User: The target is an SRPBCC domain-containing protein from Labedella.

Target sequence: MPDVILTRRLDAPRDLVWRACTDPATFAAWFWPPRLEPRYVLDARVGGSWRVESPVALMAVGGVFAVVSPPELLVYSWRWDGEQEESRVELRLVPARERSTLLELTHTGISTDETAADLRQGWNDYLDRLPAALSERDG

Starting minibinder sequence: NEEEELFKIVATKSPQEALKILHKKIIKLEKKLKSGDGHDGEIYELYEFAKKMQKKIAYSMLR

Co-folded model of the target and the binder:
Amino acid sequence: MPDVILTRRLDAPRDLVWRACTDPATFAAWFWPPRLEPRYVLDARVGGSWRVESPVALMAVGGVFAVVSPPELLVYSWRWDGEQEESRVELRLVPARERSTLLELTHTGISTDETAADLRQGWNDYLDRLPAALSERDG
Amino acid sequence: NEEEELFKIVATKSPQEALKILHKKIIKLEKKLKSGDGHDGEIYELYEFAKKMQKKIAYSMLR
Repeated sequence: MPDVILTRRLDAPRDLVWRACTDPATFAAWFWPPRLEPRYVLDARVGGSWRVESPVALMAVGGVFAVVSPPELLVYSWRWDGEQEESRVELRLVPARERSTLLELTHTGISTDETAADLRQGWNDYLDRLPAALSERDG
Repeated sequence: NEEEELFKIVATKSPQEALKILHKKIIKLEKKLKSGDGHDGEIYELYEFAKKMQKKIAYSMLR
């Protein structure tokens, strides 16, 4: 029941959005706030691992890429350090009007409504920062 | 009293300072749990409470 499903319309082509989700330096520009001093590992290939760790928040999350089909579909596992629950993230990029992308995020394998609410809030926060990272010049 | 100390830390410290203090306490509690021959219910309950507080503070910082 408690899946997280979110959609964002991004004013960038799929190649740029894909790079923002798979290139470590570009991903680091939007995922977690810089004040948390996050450290990133992102090996975006099937069987590759990913991890984000904050020494400030004392949190880390990571997993393994299951599907890497550029520029359309990215699927990976998600597990917080210190927890046993492993969930699954699917990120699908659909082309929209010229120079835009519809990003569809689905996070499944979540066992409780409380965890889903936490993850939904987190994804909203992360994805709210993504448009600025896709713009080389913001104004 | 020990739970009261944790509440005071959360109530009076910045999120970053509270997390640092909670982290140190959690490590100490983990050592006590691992070194004991039997299960200390009071230590385990305090450990779980500290972990729950740590997680809530950390989630708030991701915003």

All structures and binding effects discussed here are computed predictions, not experimental measurements.

Does the binder variant with K55D and Y59G weaken or strengthen the association with the target?

Advisor: It weakens the predicted association. In the starting binder's third helix, K55 forms a salt bridge with target E83, while Y59 hydrogen-bonds to target W80 and rests against W80 and D118. The variant cannot be placed reliably on the target. Putting an acid near E83 and removing the aromatic ring could each hurt, and glycine may also loosen the helix. The starting design remains the current lead.

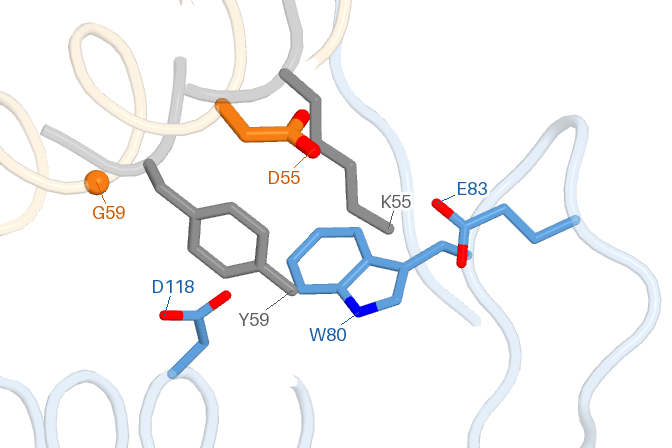
Binder mutations K55D and Y59G with target W80, E83 and D118, showing old side chains in gray, new ones in orange and target residues in blue. The close-ups each come from a single predicted structure, whose polar contacts are dashed; only those that persist from model to model count as bonds in the text.

User: Do Q54K and K55M make this binder stickier to the target?

Advisor: Yes, it is predicted to be stickier. Binder Q54 has no stable contact, whereas K54 lies against target L58 and hydrogen-bonds to its backbone. Position 55 trades its salt bridge with target E83 for packing against target W80, and binder M61 picks up target V56. Either mutation could supply the gain, and both carry forward in the new lead.

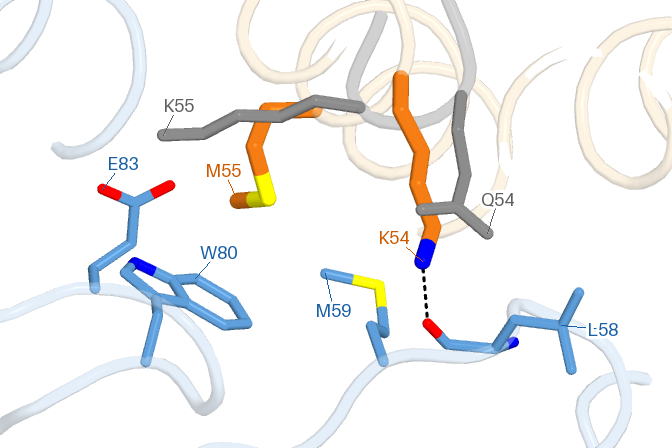
Q54K and K55M with target L58, M59, W80 and E83.

User: Is binding gained or reduced with L62K?

Advisor: Predicted binding is sharply reduced. Binder L62, at the end of the third helix, nestles among target W32, L36, M59 and Y126, with a backbone hydrogen bond to target R129. With lysine, no dependable bound arrangement emerges, probably because a charge is costly in such hydrophobic surroundings. The current lead keeps L62.

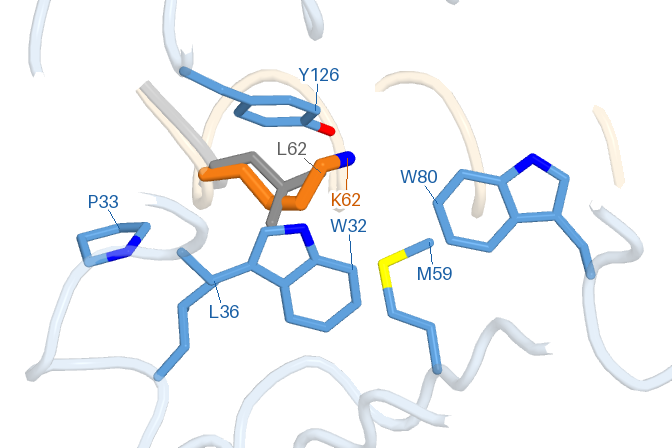
L62K with target W32, P33, L36, M59, W80 and Y126.

User: For the A58F variant, which way does binding move, if at all?

Advisor: Upward: modelled binding improves. Binder A58, in the third helix, reaches only target M59, while phenylalanine also reaches W32, L36, A57 and W80, suggesting that it fills a hydrophobic hollow. Its neighbors adjust: binder K54 and M55 gain target M59, Y59 swaps packing against target W80 for a backbone hydrogen bond to Q121, and binder M61 loses target V56 and A57. A58F joins the current lead.

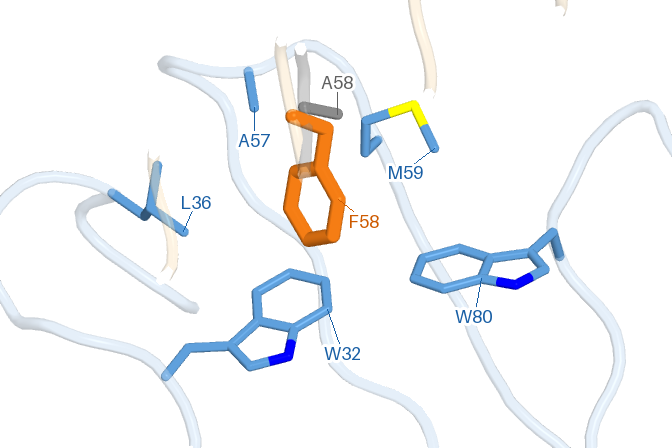
A58F with target W32, L36, A57, M59 and W80.

User: Does K20R weaken or strengthen the association?

Advisor: Neither, according to the prediction. At this second-helix position, lysine and arginine both just graze target L58, so exchanging one long, positive side chain for another appears to change little. K20 stays.

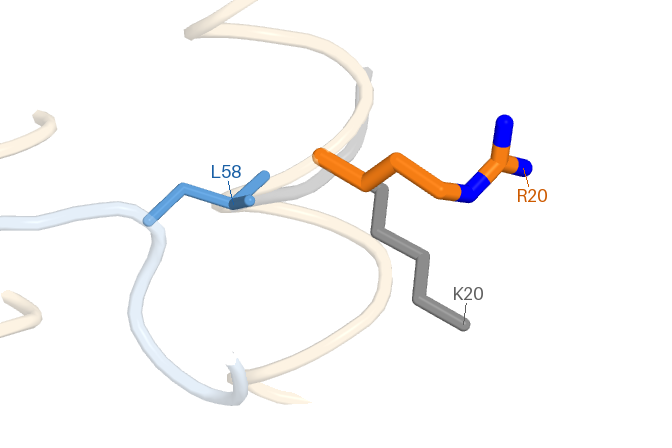
K20R with target L58.

User: Do H23F and K51H make the binder stickier?

Advisor: No, it is expected to be less sticky. Binder position 23, in the second helix, touches target L58 with either ring. In the third helix, K51 forms a salt bridge with target E83; histidine substitutes a hydrogen bond and lies against G82 and E83. Binder Y59 also loses target L119. Giving up the charge pair may matter, but the two mutations' effects cannot be separated here. Neither is kept.

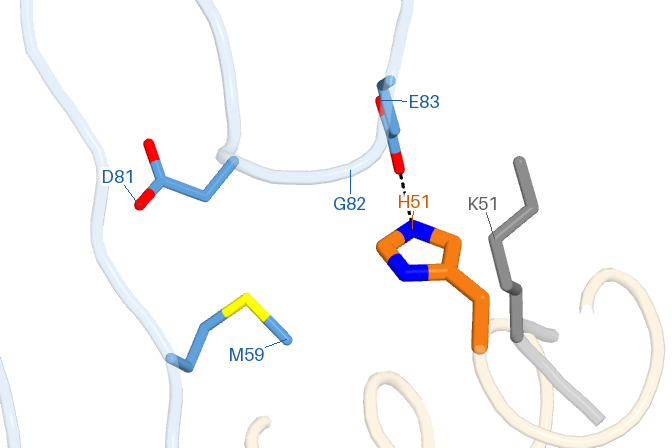
K51H with target M59, D81, G82 and E83.

User: Is binding gained or reduced with Q16V and K56H?

Advisor: Neither; computed binding is about the same. Binder Q16, in the second helix, rests on target V56, which valine hardly reaches. In the third helix, histidine loses K56's salt bridges to target E114 and D118 and finds no lasting replacement. Those bridges may contribute little, as is common for charge pairs exposed to water. The current lead stands.

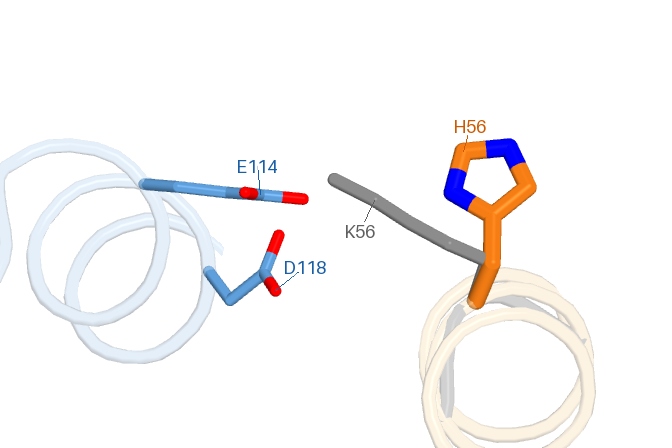
K56H with target E114 and D118.

User: For R63K, what is the direction of any change in binding?

Advisor: No real change is predicted. The binder's terminal R63 forms salt bridges with target D125 and D128, whereas K63 makes a backbone hydrogen bond to target R35. The chain end seems able to settle in either arrangement. R63 is retained.

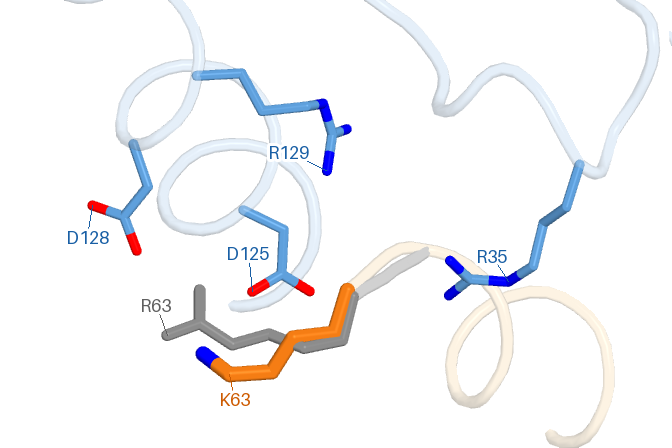
R63K with target R35, D125, D128 and R129.

User: Does the K31N variant weaken or strengthen the association?

Advisor: It does neither in the model. This second-helix position makes no persistent target contact as lysine or asparagine, which probably explains the indifference. The mutation is not carried forward.

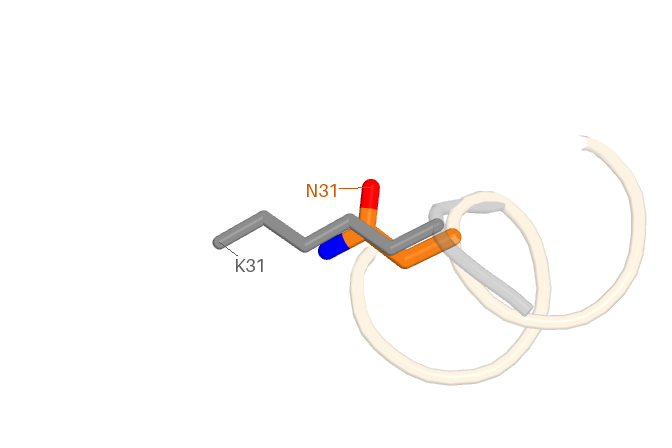
K31N, with no target residue near enough to be drawn.

User: Does L19A make the binder stickier?

Advisor: Yes, stickier by prediction. Binder L19, in the second helix, presses against target A57, while alanine only skims V56, A57 and L58. Elsewhere, binder K20, M61 and L62 gain target L58, A57 and P33, respectively, and binder F58, Y59 and L62 lose target A57, L119 and W32. The smaller side chain may let the helices seat more comfortably, although these exchanges do not single out a cause. L19A enters the current lead.

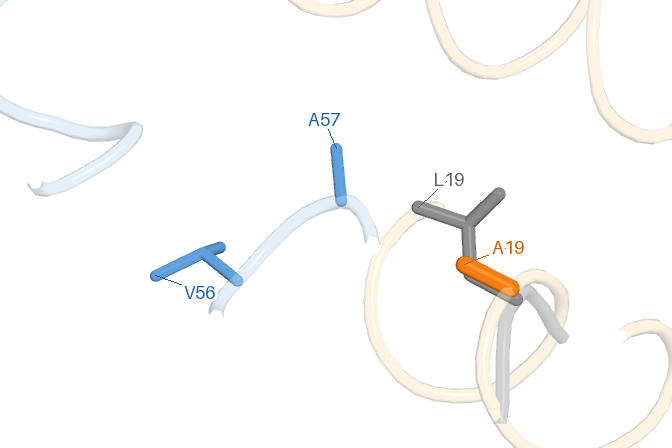
L19A with target V56 and A57.

User: Is binding gained or reduced with K52A?

Advisor: Neither; predicted binding is essentially unchanged. Binder K52, in the third helix, lies against target E114 and forms a salt bridge with it, and alanine gives up both interactions. This again suggests that pairing with E114 is dispensable. The current lead keeps K52.

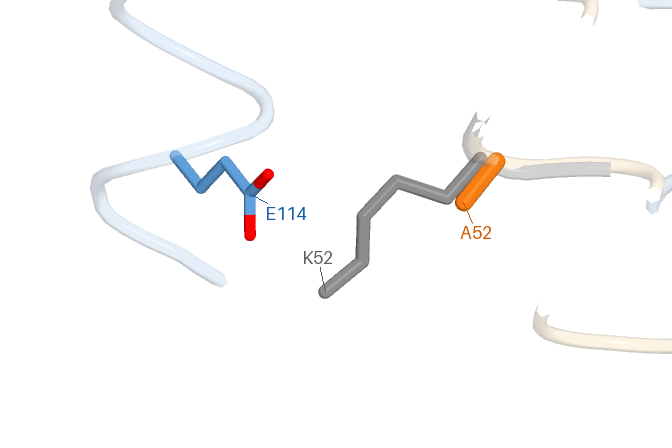
K52A with target E114.

User: For the variant with K56F and F58Y, which way does binding go, if either?

Advisor: Downward: computed binding deteriorates. Binder F56 loses the salt bridges to target E114 and D118 and has no stable partner. Binder Y58 keeps the ring's packing and adds hydrogen bonds to target W32 and Y126. Binder M61 gains target R35, while binder K51 and K52 stop packing against target E83 and E114.

Because the variant containing K56H tolerates losing the same bridges, suspicion falls on burying tyrosine's hydroxyl, whose new bonds may not repay the loss of water. Still, F56 could share the blame. Both mutations are dropped.

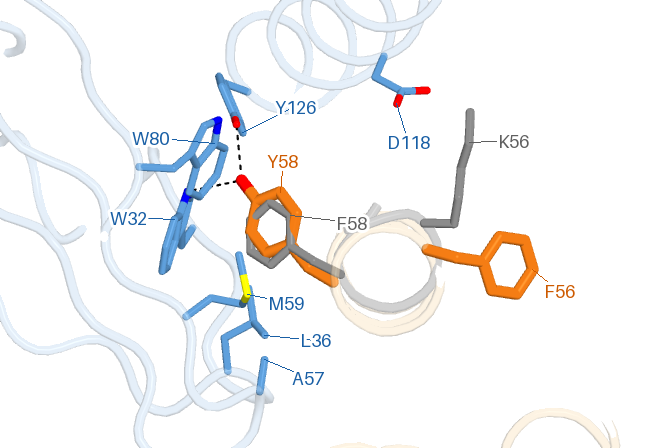
K56F and F58Y with target W32, L36, A57, M59, W80, D118 and Y126.

User: Does A19M weaken or strengthen the association?

Advisor: It weakens the modelled association. Where alanine brushes target V56, A57 and L58, methionine extends to target M59. Several shifts seen with L19A reverse: binder F58 regains target A57, binder L62 returns from target P33 to W32, and binder K20 loses target L58. With leucine and methionine both trailing alanine, bulk here seems to interfere with seating. A19 stays.

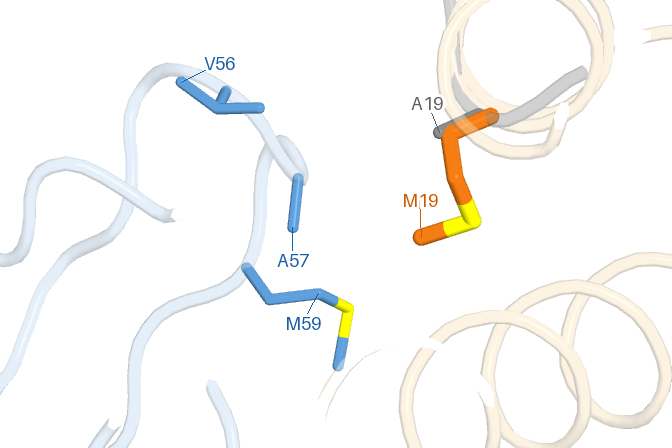
A19M with target V56, A57 and M59.

User: Do K51E and M61F make the binder stickier?

Advisor: No, it is predicted to be far less sticky. Binder K51 pairs with target E83 and hydrogen-bonds to the backbone of G82; glutamate replaces these interactions with a negative charge beside E83. Binder F61, late in the third helix, keeps methionine's contacts with target R35, L36 and A57 and adds V56. Target D118 loses its bridge to binder K56, though its backbone gains a hydrogen bond from binder Y59. Charge repulsion is the likelier culprit, but neither mutation is examined alone. The current lead is unchanged.

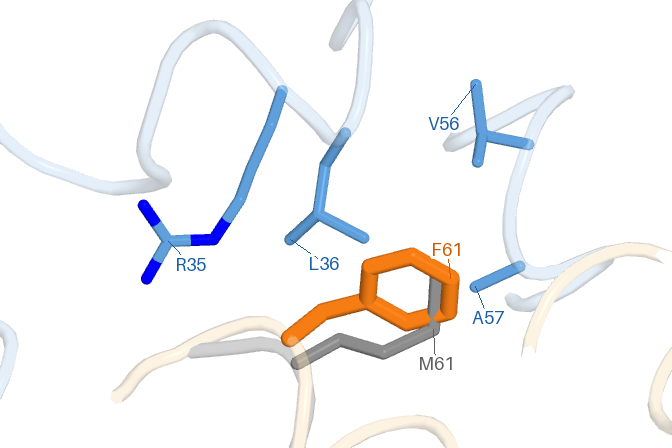
M61F with target R35, L36, V56 and A57.

User: For F58V, what is the direction of any change in binding?

Advisor: Predicted binding stays about level. Valine keeps target M59 and W80 but no longer reaches W32 or L36. Binder Y59 gains a hydrogen bond to target W80 and packing against W80 and L119, while binder L62 loses contacts with target P33, R35 and D125. Y59 may compensate for the smaller side chain, so a ring at 58 does not appear essential. The current lead retains F58.

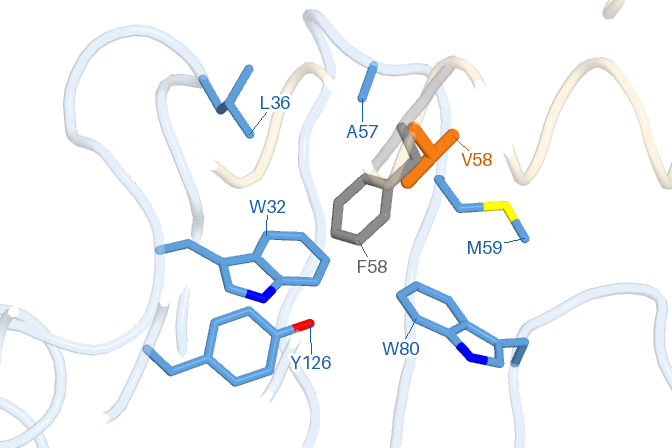
F58V with target W32, L36, A57, M59, W80 and Y126.

User: Does the H23I variant weaken or strengthen the association?

Advisor: It is expected to weaken it. Both side chains lean on target L58, while binder F58 gains target A57 and binder K54 loses target M59. These small shifts do not clearly explain the decline. Histidine's shape or polarity may suit the site, which would also fit the variant containing H23F. H23 stays.

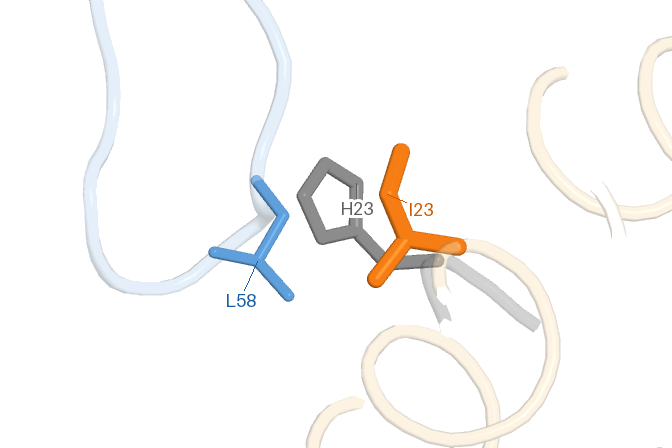
H23I with target L58.

User: Does M55K make the binder stickier?

Advisor: No, it is about equally sticky in the model. Lysine preserves the packing against target M59 and W80, presumably through its hydrocarbon stem, and forms a salt bridge with E83 as binder K51 loses its own. Binder F58 also gains target A57. Since this restores the starting residue, Q54K may account for the earlier joint gain, though the surrounding sequence now differs. M55 is retained.

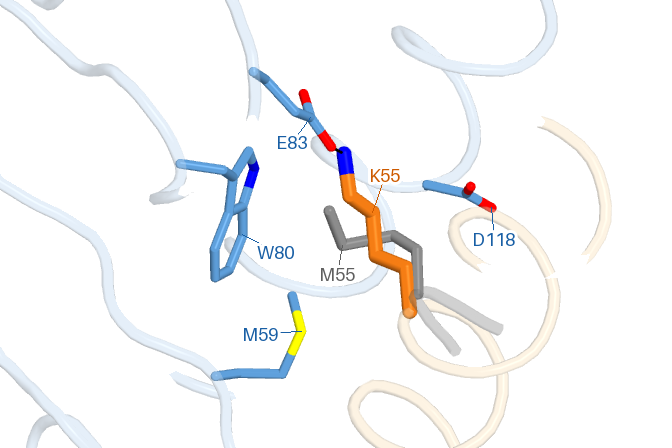
M55K with target M59, W80, E83 and D118.

User: Is binding gained or reduced with K20R, now that the current lead has A19?

Advisor: Neither; computed binding is again about the same. Binder K20 now rests against target L58 and arginine makes only glancing contact, suggesting that this interaction matters little. The current lead keeps K20.

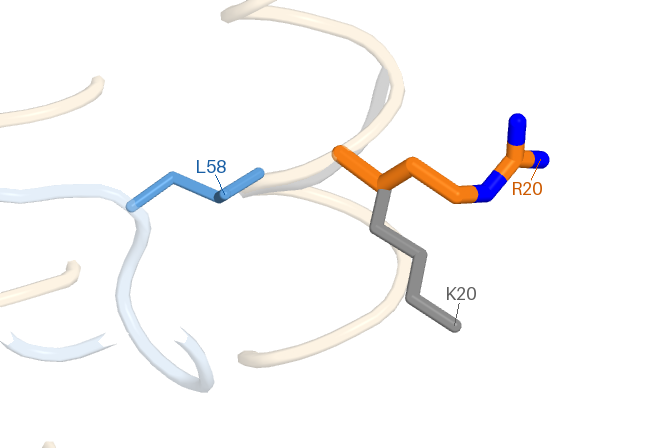
K20R with target L58.

User: Which design is best overall, and what does this target want from a binder?

Advisor: The best design carries L19A, Q54K, K55M and A58F. It is predicted to bind far better than the start, with a confidently modelled interface.

Final sequence: NEEEELFKIVATKSPQEAAKILHKKIIKLEKKLKSGDGHDGEIYELYEFAKKMKMKIFYSMLR

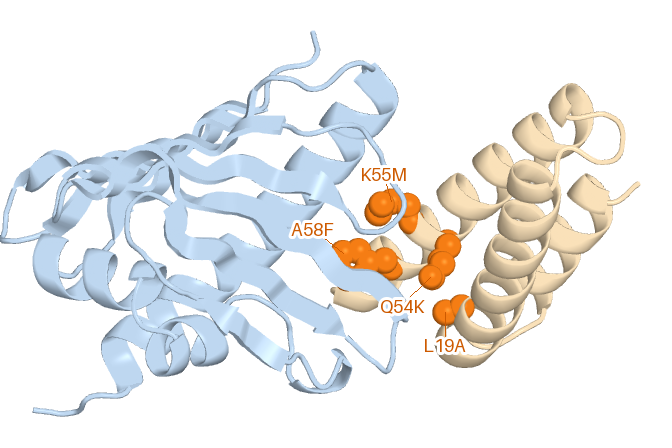
The final complex, with the target in pale blue, the binder in pale orange and side chains that differ from the start as orange spheres.

The predictions favor a hydrophobic face on the binder's third helix. F58 meets target W32, L36, M59 and W80, although valine does about as well. Binder M61 covers target L36 and A57, binder L62 sits against target P33, D125 and Y126, and binder Y59 lies along target D118 and G122. Position 55 accepts methionine or lysine, both long enough to reach target M59 and W80.

Around that face, they favor lysine at binder 54 to bond with the backbone of target L58, and a positive charge near target E83, supplied by binder K51. The salt bridges from binder positions 52, 56 and 63 appear less important. On the second helix, they prefer a small alanine at 19 and histidine at 23.

The predictions argue against lysine at binder 62, bulk at 19 and isoleucine at 23. Acids at 51 or 55, glycine at 59 and tyrosine at 58 also look best avoided, though that evidence comes only from paired mutations.